Scientist: The target is the pentacotripeptide-repeat region of a PRORP domain-containing protein from Pentapetalae.

Target sequence: MLHSYRLCDSSPCVFDSVFKTFAHMKKFRDATDTFCRMKDYGFFPTIESCNAYMSSLLDLHRMNITLAFYREMRRHTILPNVYTLNMVMRAYSKLGKLEKALETFREMESMGFRPNTASYNTLIAGHCSKGLLSFAIKLKNSMERSGVQQDVVTSNMLIHGVCKEGKLHEANRVFIEMKAANVTPNIEGKTKNTAYLVKELDKHNLVPNASTFSALFVDFDGAVQVLKEMFERSMAPNSSTLSEIYNGLCQCVKIQEANILCSEMEARDLMPASFGKSKARDLIFKS

Starting minibinder: MTEELLERLDKAAERYFALKDDDEKTSFINFQYLRIDVYIDLMESDDDDSSSEDYKAFKKMSDEDKDAFIDELLDELEELLDKQEEKDKQ

Computed backbone of the complex, before any changes:
Amino acid sequence: MLHSYRLCDSSPCVFDSVFKTFAHMKKFRDATDTFCRMKDYGFFPTIESCNAYMSSLLDLHRMNITLAFYREMRRHTILPNVYTLNMVMRAYSKLGKLEKALETFREMESMGFRPNTASYNTLIAGHCSKGLLSFAIKLKNSMERSGVQQDVVTSNMLIHGVCKEGKLHEANRVFIEMKAANVTPNIEGKTKNTAYLVKELDKHNLVPNASTFSALFVDFDGAVQVLKEMFERSMAPNSSTLSEIYNGLCQCVKIQEANILCSEMEARDLMPASFGKSKARDLIFKS
Amino acid sequence: MTEELLERLDKAAERYFALKDDDEKTSFINFQYLRIDVYIDLMESDDDDSSSEDYKAFKKMSDEDKDAFIDELLDELEELLDKQEEKDKQ
């Protein structure tokens, strides 16, 4: 080849390929310099390369540059796609500019695009991080009404947000609603979601009270596994809470679960004083 | 970098993002803003594996000369912002 790519006669795809390559390599300064040179020659990058550049900028936490580039992209009438608009929303969300993130979401709809799971998750994440939990829950409800499938990321962001705010009852409700929407045919799926919930509770030093546990236990067959995980992490509820959980299990005619809980409490020396030796013996004996 | 320069940068960014996005001068302002942000990133970076001779020359400047260079770029950006903001009031 007798010509270098620097001397490309009018081949925008060579410049575009160089630009995209620097973007993928996360060489921010070289990618930006290449973009500036493309503009001087009268070229503008393809939508694919624009998206690659914006994605790399977000990974480098360069939110302001992402938005400045988007402005320039729009001036050259490069039509954004759903991926582009989700990245713009992510930049606004990370900067705490939630009103502009919502405006971008509405622009997506006005352009004929359907917001997807990533679109909603971006807005939910931004509102959770700003402590706007009621709006985040409204967004989750709008997501459901629009027929957009919630995923584990949706649920985990909301659980994280409510635990960060110390609102344990809301965390329990989000978890129950996620379980109702996602029927899992095996125990492994339930265990993964349970493990995440316990990890978030531990991270924020939250221990559920008896009413919260009873609600979890009634609506979640894996509640015994939640308690085992909590015991292993030294997050055991107090004896009053354990007594109320046990009594709730008995009232719901969940005798096997009550016996398992009693066995786990005895193994860990966590038997409530209100139970006495004979009450514990009666339960184990009747099994 | 001085605390005064950091405040200038923050204020310029706020003014830039408040602009209406529908003018040819806005395109030139977008370009100047990107350029400034590259040099700020370069000033804060410990390494430079860029092929750009301009960036290598900037990296070799004293801290005082770097600040003066950024101040000059900001002077240009602020002038462009002044003109655009006056137009937007009409």

All structures and effects on binding here are computed by a model rather than measured.

The first trial is Val38→Ala in the binder's second helix, where valine rests against the target's Phe28, Arg29 and Thr32. What happens?

Colleague: Predicted affinity rises, and this becomes the working design. Alanine only grazes target Arg29 and Thr32, while binder Asp22 gains a salt bridge to target Arg75. A smaller side chain may let the helix settle differently.

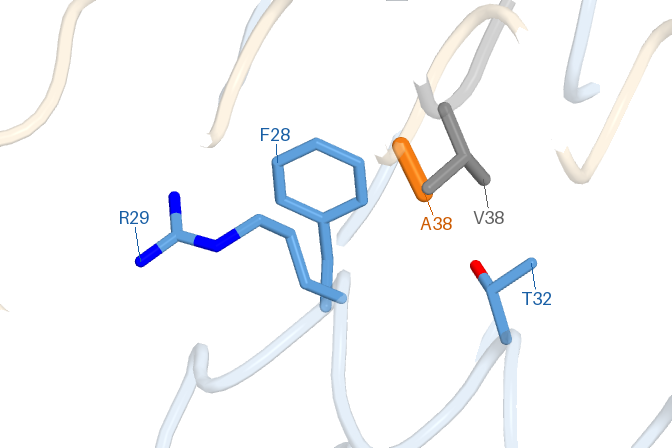
Val38→Ala beside target Phe28, Arg29 and Thr32, with the old side chain gray, the new one orange and target residues blue. Dashes in these pictures mark polar contacts in a single prediction; the description keeps to bonds found in a majority of the models.

Scientist: What about Leu42→Tyr with Asp47→Pro? The helical leucine contacts target Arg29, which the loop aspartate just brushes.

Colleague: The predicted effect is strongly negative, so neither is kept. Tyrosine still meets target Arg29, but proline has no stable partner. Extra bulk or a stiffened loop could be responsible.

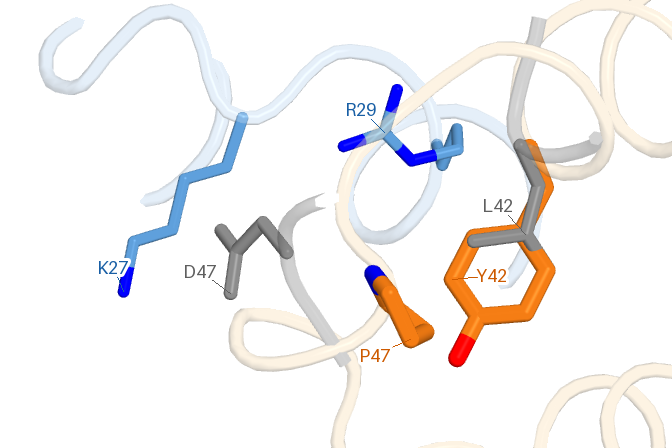
Leu42→Tyr and Asp47→Pro near target Lys27 and Arg29.

Scientist: And Arg35→Pro, in the second helix? Arginine touches target Cys36 and forms a salt bridge with Asp40.

Colleague: Predicted affinity falls, and arginine stays. Proline retains the contact with target Cys36 but loses the salt bridge. Lacking a backbone amide hydrogen, it probably also strains the helix.

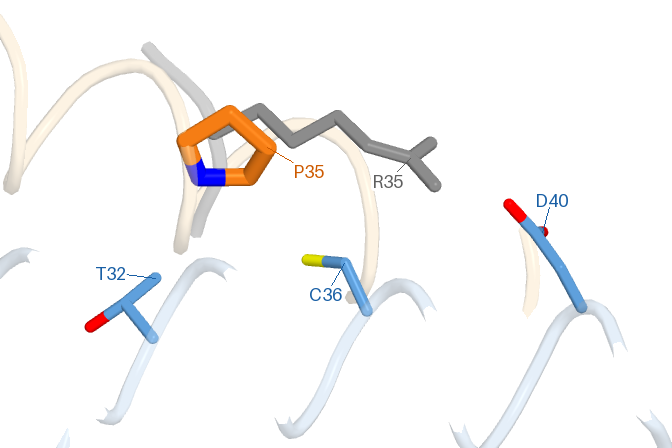
Arg35→Pro with target Thr32, Cys36 and Asp40.

Scientist: In the first helix, binder Ala13 lies against target Asn64. How does Ala13→Tyr fare?

Colleague: Its predicted effect is negative, so it is dropped. Tyrosine reaches target Asn64 and Ile65, but binder Tyr33 loses both, suggesting that the rings compete for space.

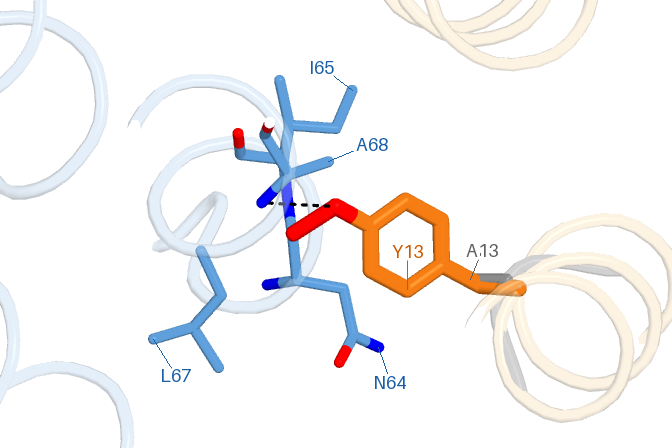
Ala13→Tyr with target Asn64, Ile65, Leu67 and Ala68.

Scientist: Ser45→Trp replaces a loop serine that hydrogen-bonds to target Arg29. What follows?

Colleague: Predicted affinity falls sharply, and serine remains. Tryptophan hardly reaches that arginine, and the hydrogen bond disappears. This loop position seems to suit a small polar residue.

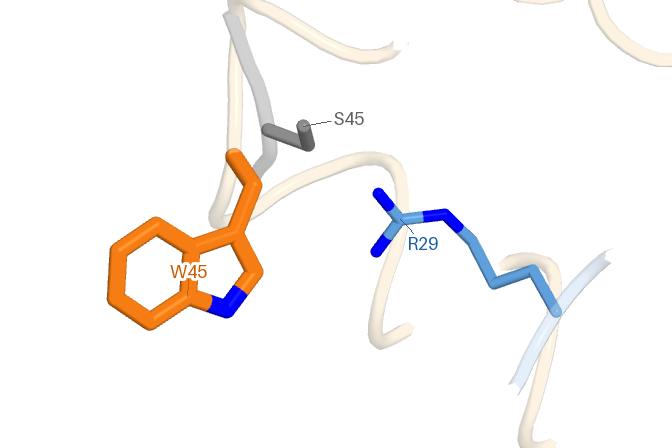
Ser45→Trp beside target Arg29.

Scientist: Now take Glu53→Arg with Tyr55→Phe, in the third helix. Glutamate has no lasting target contact. Tyrosine leans on target Arg29 and Asp33 and hydrogen-bonds to the Arg29 backbone.

Colleague: The predicted effect is positive, and both join the working design. Phenylalanine keeps the packing without the hydrogen bond, so the hydroxyl appears dispensable. Binder Arg53 finds no steady partner either. The contacts don't explain the gain, and neither mutation can be credited alone.

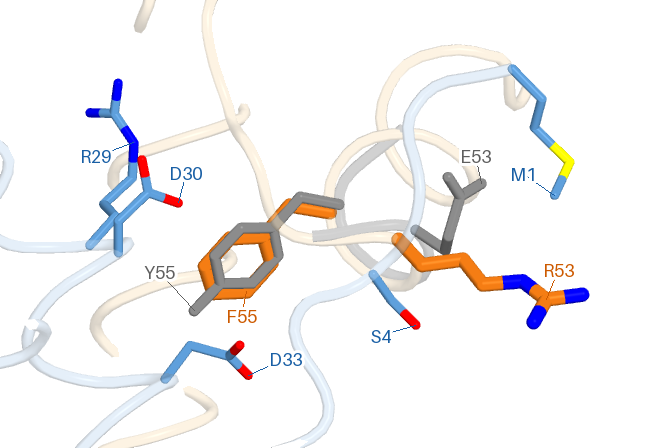
Glu53→Arg and Tyr55→Phe near target Arg29, Asp30 and Asp33.

Scientist: What does Ser51→Asn do? This loop serine skims the target's Leu2, Ser4, Phe22 and Asp30.

Colleague: Predicted affinity is essentially unchanged, so serine stays. Asparagine sits against target Phe22 and hydrogen-bonds to Asp30. Perhaps those bonds only repay the cost of shedding water.

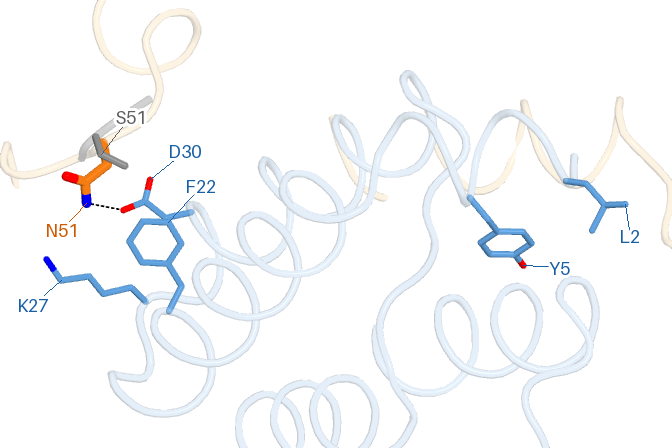
Ser51→Asn with target Leu2, Phe22 and Asp30.

Scientist: Next come Asn30→Ser and Phe31→Ser in the second helix. Asparagine touches target Ala68 and hydrogen-bonds to its backbone and to Glu72. Phenylalanine covers target Phe35, Cys36, Lys39 and Glu72.

Colleague: Together they raise predicted affinity, and both carry forward. Binder Ser30 keeps a hydrogen bond to target Glu72, and Ser31 makes one to target Lys39. That charged patch may prefer a hydroxyl to a large nonpolar ring, though this trial doesn't separate the mutations.

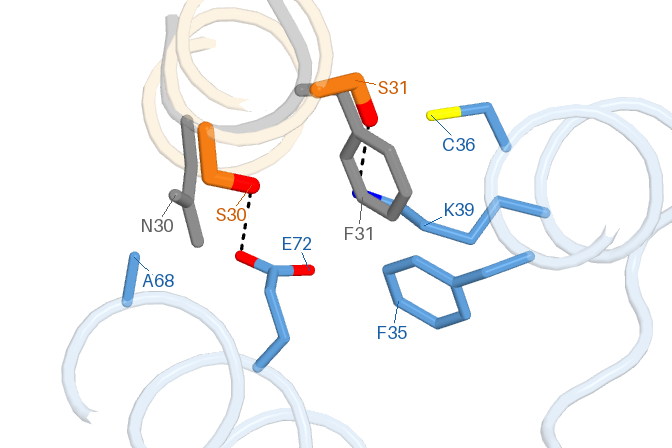
Asn30→Ser and Phe31→Ser with target Phe35, Cys36, Lys39, Ala68 and Glu72.

Scientist: Binder Asp23, in a loop, hydrogen-bonds through its backbone to target Arg75. What about Asp23→Trp?

Colleague: There is a large fall in predicted affinity, so aspartate is retained. Tryptophan lies against target Arg75 and His76, but neighboring binder Asp22 loses its salt bridge to target Arg71 and its backbone bond to Arg75. The ring probably disrupts the loop's polar network.

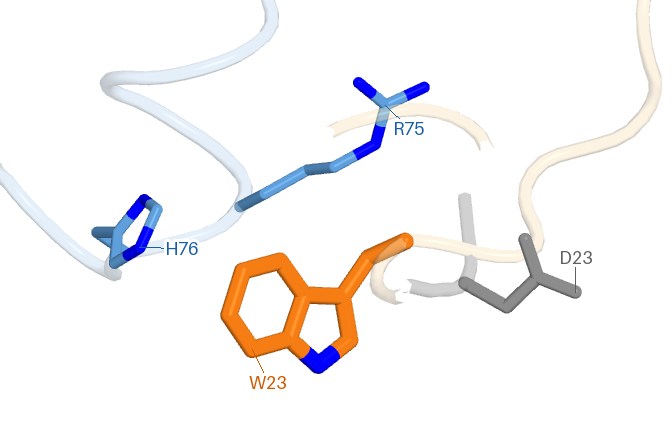
Asp23→Trp beside target Arg75 and His76.

Scientist: And Phe17→Gln with Ser30→Arg? The first-helix phenylalanine contacts target Asn64, Leu67 and Ala68, while serine bonds to target Glu72.

Colleague: The pair has a negative predicted effect and is set aside. Glutamine trades the packing for a hydrogen bond to target Lys97. Arginine forms a salt bridge with target Glu72 but approaches Arg71, and binder Tyr16 loses its hold on target Ala68 and Arg71. Lost packing and charge repulsion are both plausible causes.

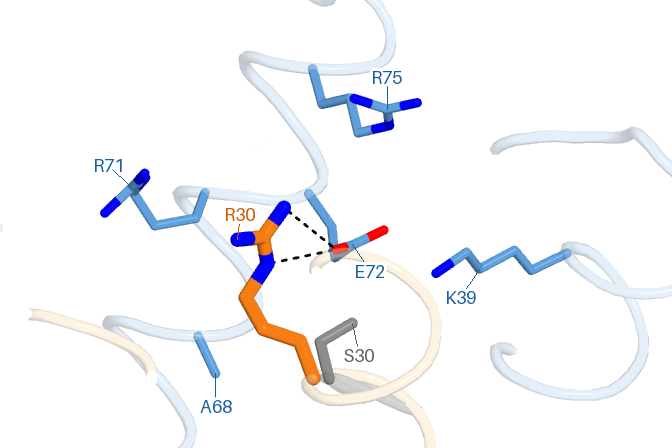
Ser30→Arg among target Lys39, Ala68, Arg71, Glu72 and Arg75.

Scientist: Tyr33→Ile changes a second-helix residue spanning target Asn64, Ile65 and Ala68. How does it compare?

Colleague: Predicted affinity falls, leaving tyrosine in place. Isoleucine reaches only target Ile65, and binder Phe17 loses target Asn64 and Ala68. The shorter, branched side chain likely covers this surface less well.

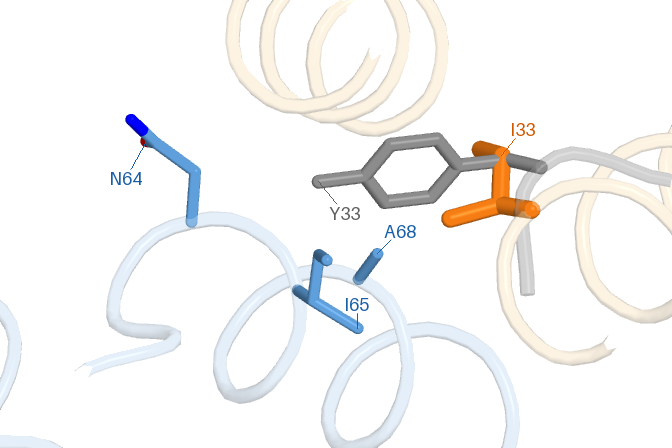
Tyr33→Ile with target Asn64, Ile65 and Ala68.

Scientist: Consider Tyr16→Arg with Phe17→Val, in the first helix. Tyrosine rests on target Ala68 and Arg71, with a backbone hydrogen bond to the latter. Phenylalanine meets target Asn64, Leu67 and Ala68.

Colleague: The predicted effect is negative, and both rings stay. Arginine puts positive charge near target Arg71. Valine keeps target Leu67 and Ala68 and bonds through its backbone to Arg71. Repulsion, reduced packing or both may be to blame.

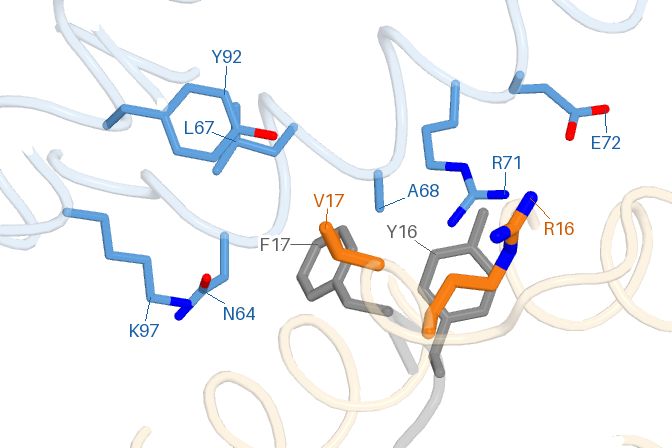
Tyr16→Arg and Phe17→Val near target Asn64, Leu67, Ala68 and Arg71.

Scientist: What of Tyr16→Phe with Leu34→Lys? That tyrosine contacts target Ala68 and Arg71, and the second-helix leucine nestles among target Thr32, Phe35 and Ile65.

Colleague: Predicted affinity falls steeply, and neither is adopted. The binder cannot be placed reliably, so its new contacts are unknown. Burying lysine's charge in a largely nonpolar patch seems costlier than losing a hydroxyl, but that is an inference.

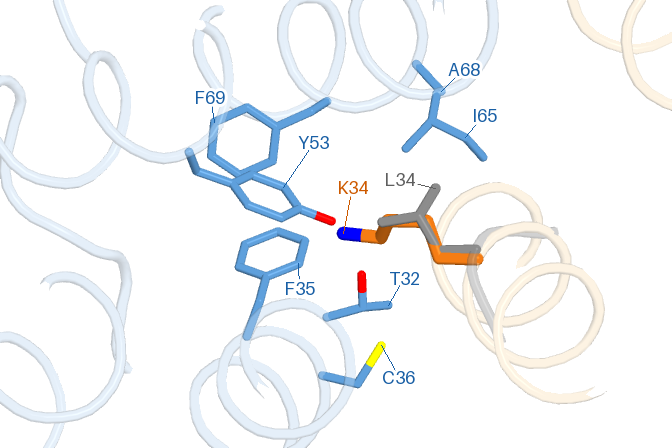
Leu34→Lys, laid onto the working design's pose, near target Thr32, Phe35 and Ile65.

Scientist: And Ser30→Asn, which restores the starting residue? Serine touches and hydrogen-bonds to target Glu72.

Colleague: Predicted affinity rises, and the mutation is kept. Asparagine hydrogen-bonds to target Lys39 and the Ala68 backbone while touching Glu72, probably helped by its longer reach. Only Phe31→Ser now survives from the earlier pair, so its own predicted effect is positive.

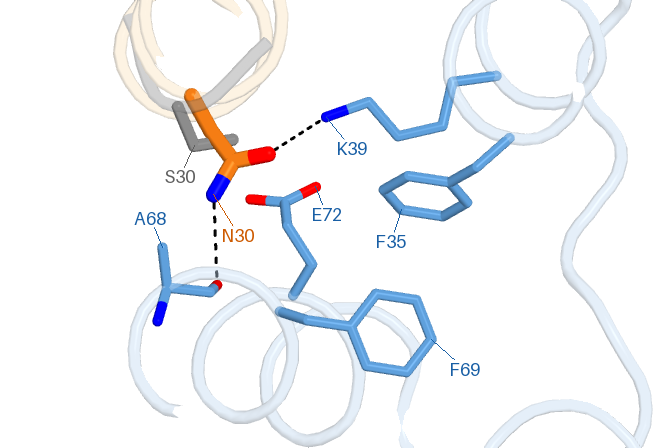
Ser30→Asn with target Lys39, Ala68 and Glu72.

Scientist: Which design ranks highest overall?

Colleague: This one, carrying Phe31→Ser, Val38→Ala, Glu53→Arg and Tyr55→Phe. Its predicted affinity is far above the starting design's, and its interface is modelled with confidence.

Final sequence: MTEELLERLDKAAERYFALKDDDEKTSFINSQYLRIDAYIDLMESDDDDSSSRDFKAFKKMSDEDKDAFIDELLDELEELLDKQEEKDKQ

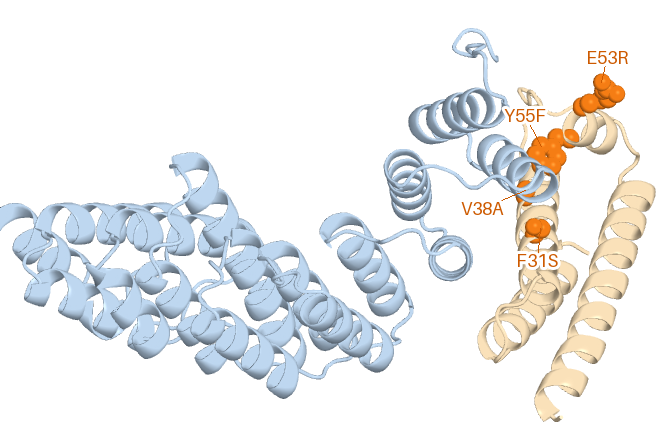
The final complex, with the target pale blue, the binder pale orange and side chains that differ from the start as orange spheres.

Scientist: So what does this target want from a binder?

Colleague: The predictions favor aromatic residues at binder positions 16, 17 and 33, covering the target helix from Asn64 to Arg71, and leucine at 34 against target Thr32, Phe35 and Ile65. Of these, only position 33 is varied alone. They also favor binder Asn30 and Ser31 bonding to target Lys39, and a small residue at 38. At binder position 55, phenylalanine suffices.

Around this center, modelled salt bridges join binder Asp22 to target Arg71, Arg35 to target Asp40, Asp37 to target Arg62, and Asp41 to target Arg29 and Arg62.

The predictions disfavor proline at binder position 35, tyrosine at 13, and tryptophan in the loops at 23 or 45. Paired mutations also suggest avoiding positive charge beside target Arg71 or in the nonpolar patch that holds binder Leu34.